Our target is coenzyme PQQ synthesis protein D (PqqD) from Eubacteriales.

Here is its sequence: MKIRDGFMLHEVAGQWVIVPLGERVVEFNGIMMLTESGALLWKVLEKDVSEEELVQAVLMEYFVDAETAKRDVREFIEDIRGKGLLE

And here is the starting nanobody, numbered sequentially along the chain: EVQLVESGGGLVQPGGSLRLSCAASGFSFRIYAMSWVRQAPGKGLEWIGRIGFNGRTRYNPSLQSLVTISRDNSKNTLYLQMNSLRAEDTATYYCARETFAFAGTLSYWGQGTTVTVSS

All structures and binding effects here are model predictions, so experiments might tell a different story.

We begin with F53I, in the nanobody's CDR2, which is predicted to boost binding. The phenylalanine rests against target E36 and Y62, and isoleucine keeps both partners, while binder S28 loses contacts with target V64 and D72. Perhaps the smaller hydrophobic side chain fits more comfortably, but the contacts don't explain the gain. This variant becomes the template, the best design so far, on which we build.

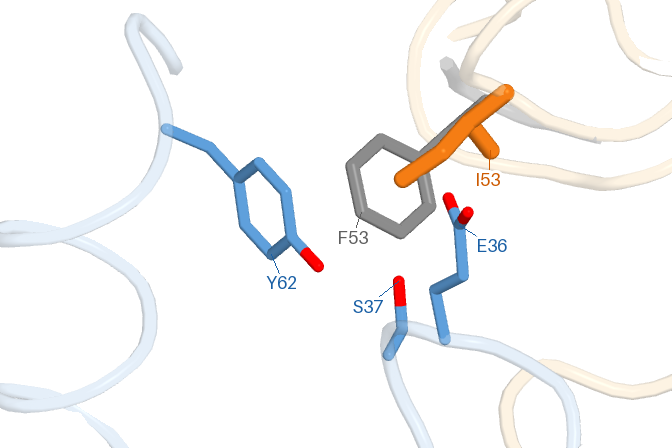
F53I beside target E36, S37 and Y62, with the old side chain gray, the new one orange and target residues blue. Dashes in these pictures mark polar contacts in a single prediction; the description keeps to bonds found in a majority of the models.

Next door, G52E is predicted to bind far better than the template. Glycine has no lasting contact with the target, whereas glutamate lies against target T35 and E36 and hydrogen-bonds to the E36 backbone. Binder F100 also gains a backbone hydrogen bond with target G38. Filling this space and reaching the backbone apparently outweighs any cost of bringing two acidic residues together. G52E joins F53I in the template.

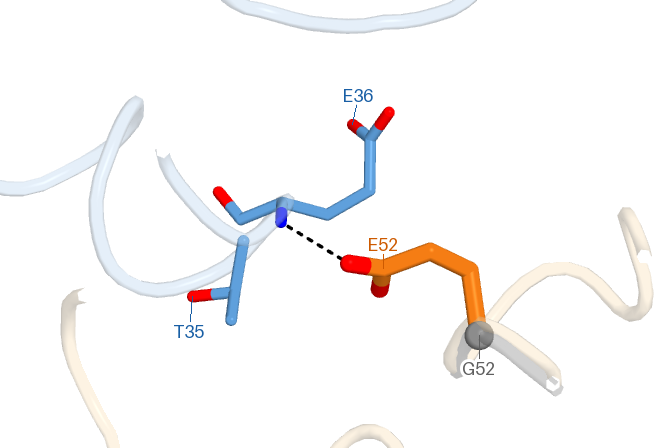
G52E with target T35 and E36.

Over in CDR3, A103M is computed to be strongly unfavorable. The alanine touches M33, on a target strand, and pairs with it backbone to backbone. Methionine keeps that pairing and also reaches target Q15, L34 and T35, but binder E52 loses its contact with T35 and its bond to the target's E36 backbone. The added bulk may be crowding a neighbor, so touching more residues need not help. We keep alanine.

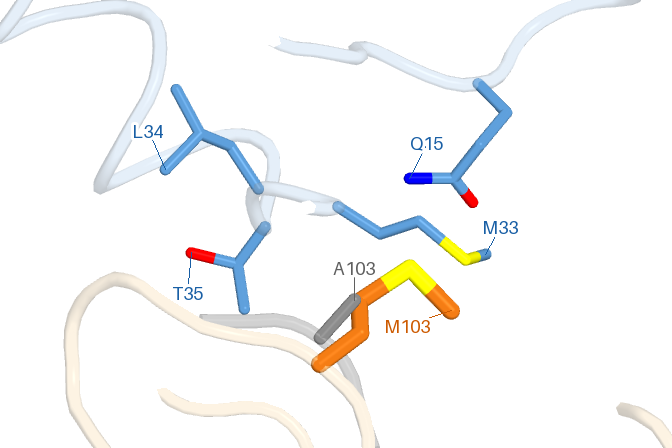
A103M with target Q15, M33, L34 and T35.

Now take S28T, in CDR1, which is expected to be a much weaker binder. In this template the serine only grazes target V64, T68 and D72, and threonine grazes V64 and T68. That hardly explains so large a drop. Farther away, binder I31 and F100 lose backbone hydrogen bonds to target S37 and G38, respectively, so the branched side chain may shift how the loops sit. Serine stays.

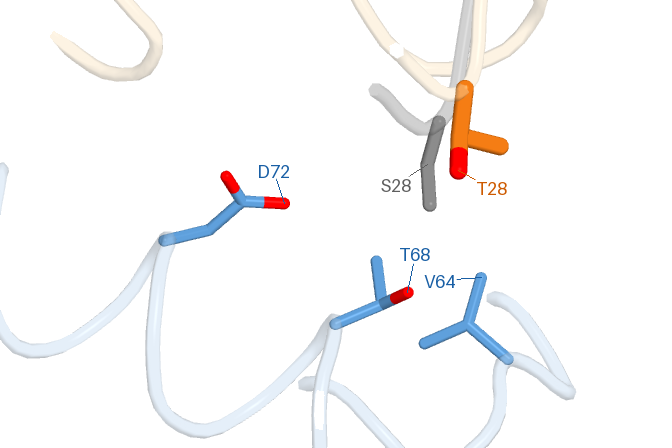
S28T near target V64, T68 and D72.

In the same loop, I31N is predicted to diminish binding sharply. Isoleucine nestles against target Y62 and V64, with its backbone hydrogen-bonded to target S37. Asparagine only skims these residues, and the bond is gone. An aromatic ring and a valine offer a largely nonpolar surface, which probably suits a hydrocarbon side chain better than an amide. The template is unchanged.

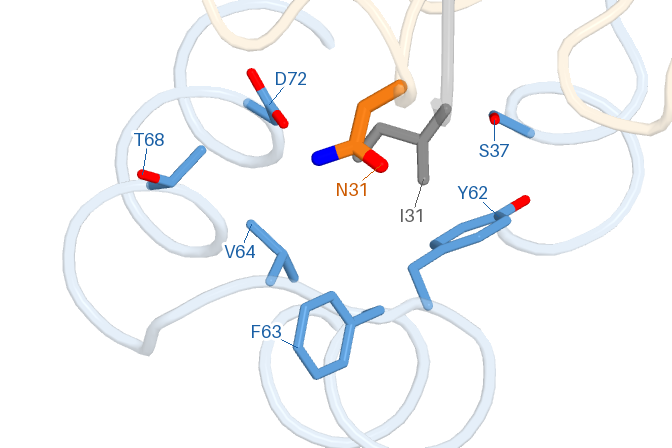
I31N among target residues including S37, Y62, F63 and V64.

Back in CDR3, F100N is predicted to bind far worse. The phenylalanine sits among helical target residues S37, L41, D72 and F76, and its backbone hydrogen-bonds to target T35, G38 and E75. With asparagine, the nanobody can't be placed reliably, so we have no new contacts to compare. A reasonable inference is that this site needs a hydrophobic anchor. We set the variant aside.

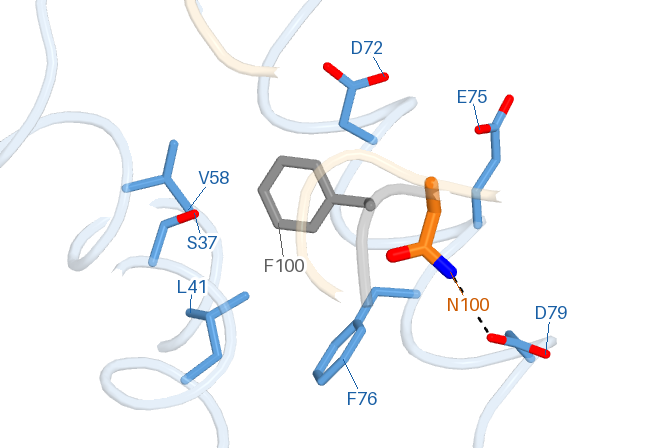
F100N with target residues including S37, L41, D72 and F76.

What about A103S? This mutation is computed to be unfavorable, though less so than methionine. Serine keeps alanine's contact and backbone pairing with target M33, so the contacts offer no explanation. Possibly the hydroxyl gives up water without finding a partner. Alanine, smaller than either replacement, remains in the template.

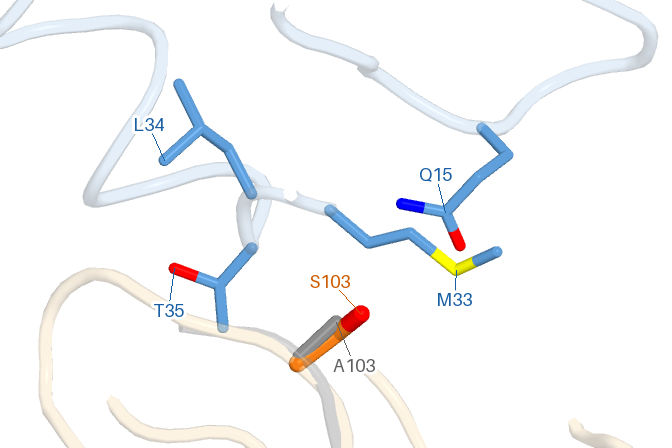
A103S alongside target Q15, M33, L34 and T35.

At the base of CDR3, R97Q is expected to give a weaker binder. Arginine forms a salt bridge with E75 on a target helix. Glutamine, shorter and neutral, makes no persistent contact, and binder F100 also loses interactions with target G38 and F76. The missing charge pair is the likely cause, and we keep arginine.

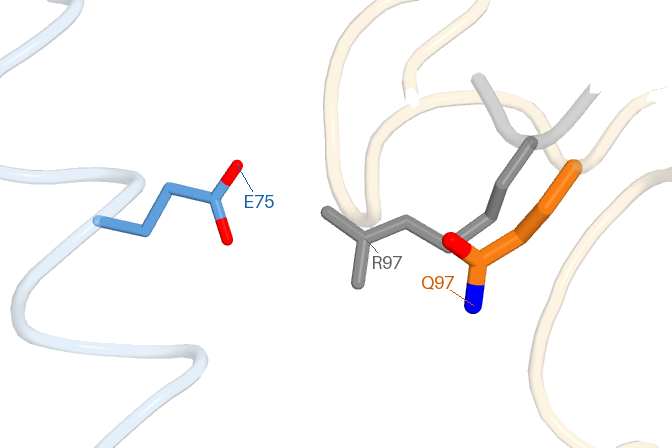
R97Q and target E75.

Farther along that loop, F102G is predicted to diminish binding greatly. The ring contacts target M32, L34, D79, I80 and K83, spanning a strand and a helix. Glycine gives all of that up and makes only a backbone hydrogen bond with target M33, while binder F100 loses bonds to target T35 and G38. Removing the ring probably leaves a cavity and loosens the loop. Phenylalanine stays.

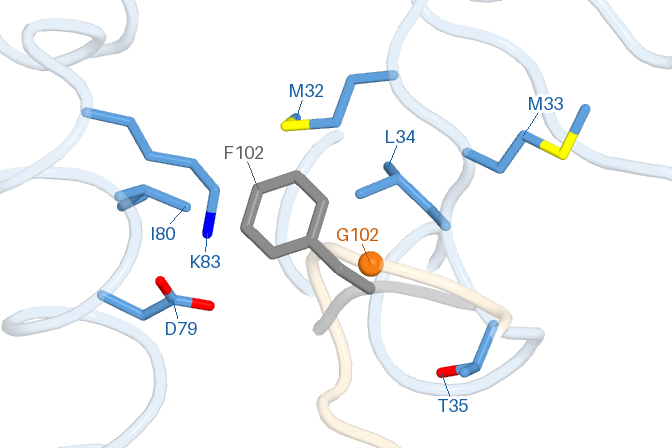
F102G with target residues including M32, M33, L34, D79, I80 and K83.

Returning to binder position 100, F100L is expected to be a stronger binder. Leucine retains the contacts with target S37, D72 and F76 and the backbone bonds to T35 and G38, though it lets go of target L41 and E75. Meanwhile, binder S28 regains its contact with target V64 and hydrogen-bonds to D72. A compact hydrophobic residue may still anchor the site, as asparagine apparently cannot, while letting CDR1 settle. We carry F100L forward with F53I and G52E.

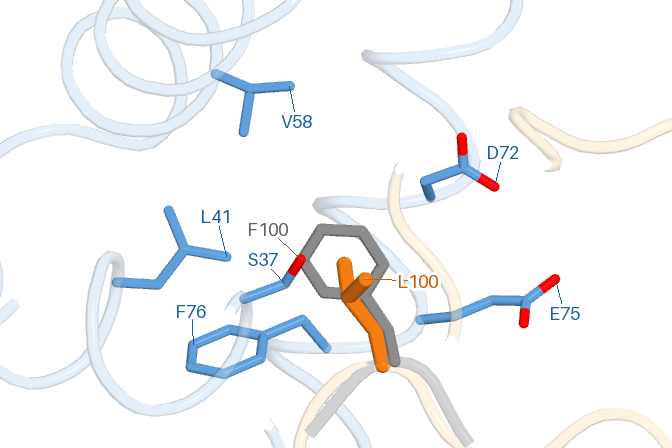
F100L among target S37, L41, V58, D72, E75 and F76.

On this template, the charge reversal E52K is predicted to bind worse. You might expect lysine to pair with target E36, but it hydrogen-bonds to the backbone of target G14 instead. Glutamate's contacts with target T35 and E36 disappear, and binder R56 loses its own hold on G14. Geometry seems to matter more here than simple charge matching, and glutamate stays.

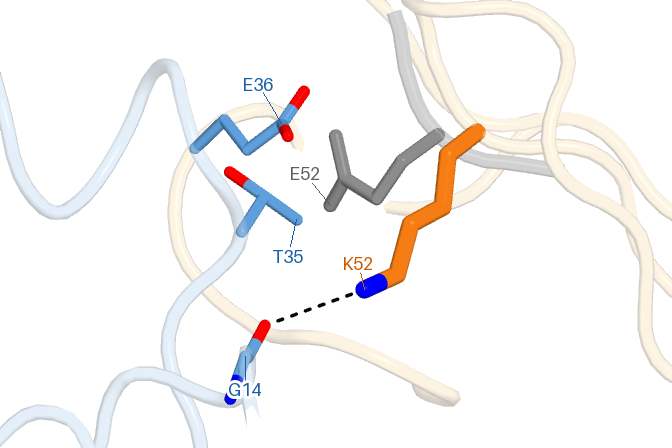
E52K with target G14, T35 and E36.

Also in CDR2, N54S is predicted to leave binding about the same. Asparagine merely brushes target E36, while serine hydrogen-bonds to it through both backbone and side chain. However, the negative charges of target E36 and binder E52 now sit close together, which may cancel the benefit. We don't adopt the mutation.

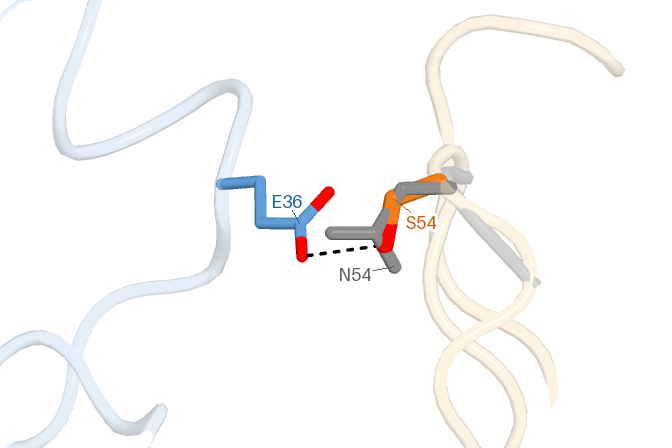
N54S beside target E36.

In CDR3, T99S is computed to be roughly neutral. Threonine has only glancing contact with target T35 and D79, and serine forms a hydrogen bond to D79. Such a bond may do little more than replace one with water. The template keeps its threonine.

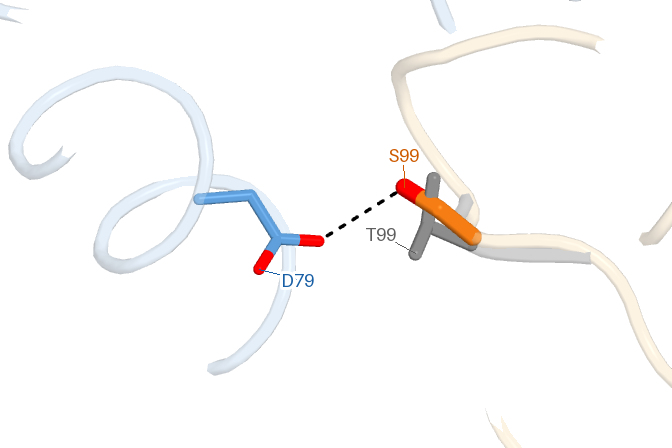
T99S and target D79.

One residue earlier, E98Q is predicted to diminish binding. Glutamate only just reaches target T35, and glutamine has no regular partner on the target. Binder F102 also loses contact with target L85. These small changes don't clearly explain the result, although the charge might help to shape CDR3. We retain glutamate.

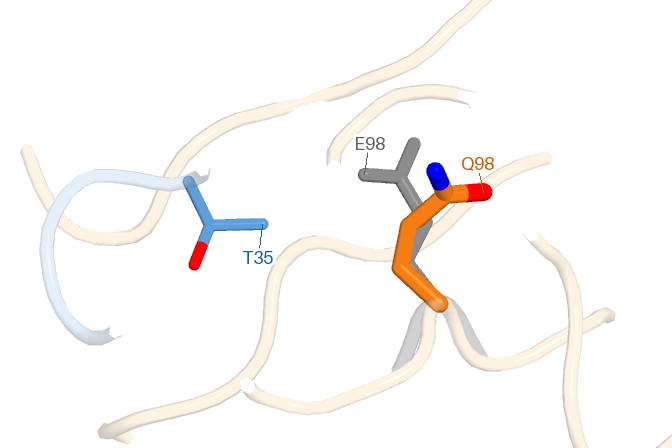
E98Q near target T35.

Now consider L100D, which is computed to be highly unfavorable. Leucine lies against target S37, D72 and F76, but with aspartate there is no dependable bound arrangement to inspect. Aspartate would remove nonpolar surface and put a negative charge near the target's D72. That fits the pattern at this position, where both hydrophobic residues fare far better than the short polar ones. Leucine stays.

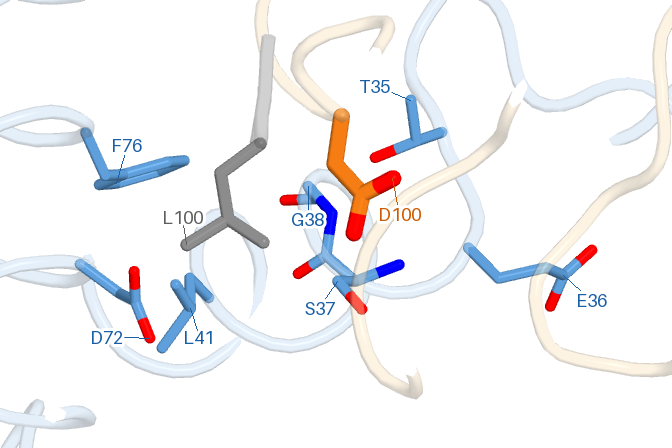
L100D laid onto the template's pose, with target residues including S37, L41, D72 and F76.

Back in CDR1, S28D is expected to be a weaker binder. In the current template, serine touches target V64 and hydrogen-bonds to target D72 through backbone and side chain. Aspartate keeps the V64 contact but loses those bonds, and binder L100 and F102 slip away from target F76 and L85, respectively. Aspartate cannot donate the hydrogen bond that serine's hydroxyl does, and probably repels D72. We keep serine.

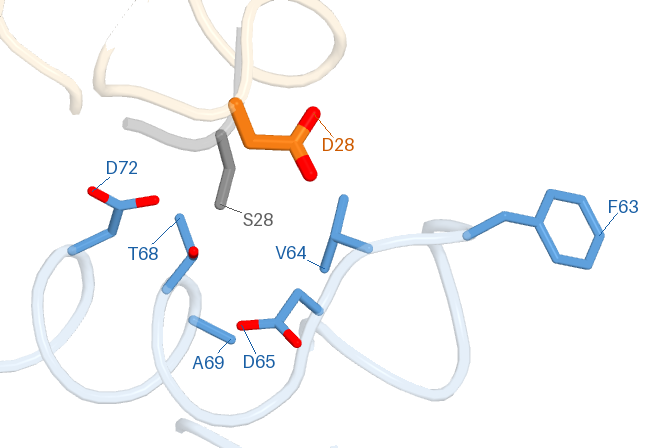
S28D with target residues including V64, D65, T68 and D72.

The best variant overall, then, carries G52E, F53I and F100L, and it is predicted to bind far better than the starting nanobody.

Here is its sequence: EVQLVESGGGLVQPGGSLRLSCAASGFSFRIYAMSWVRQAPGKGLEWIGRIEINGRTRYNPSLQSLVTISRDNSKNTLYLQMNSLRAEDTATYYCARETLAFAGTLSYWGQGTTVTVSS

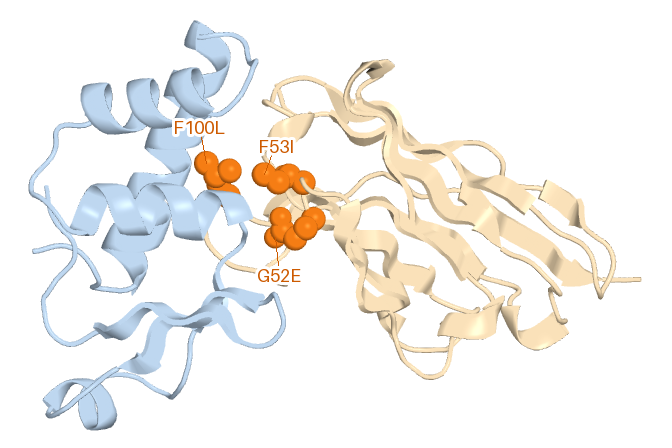
The whole final complex, with the target pale blue, the nanobody pale orange and side chains that differ from the start as orange spheres.

So what does this target want from a binder? The predictions favor a hydrophobic CDR3, with leucine at 100 against the target's helices, phenylalanine at 102 between strand and helix, and a small alanine at 103, where the backbone pairs with target M33. They also favor isoleucine at binder positions 31 and 53, both against target Y62.

Around that core, the favored polar residues have specific partners: binder E52 reaches the backbone of target E36, binder R97 pairs with target E75, and binder S28 bonds to target D72. Glutamate is also preferred at binder position 98, for less obvious reasons, while extra hydrogen bonds from 54 or 99 bring no clear predicted gain.

On the binder, the predictions argue against short polar residues at 31 and 100, glycine at 102, methionine or serine at 103, threonine or aspartate at 28, lysine at 52, and replacing the charges at 97 or 98 with glutamine.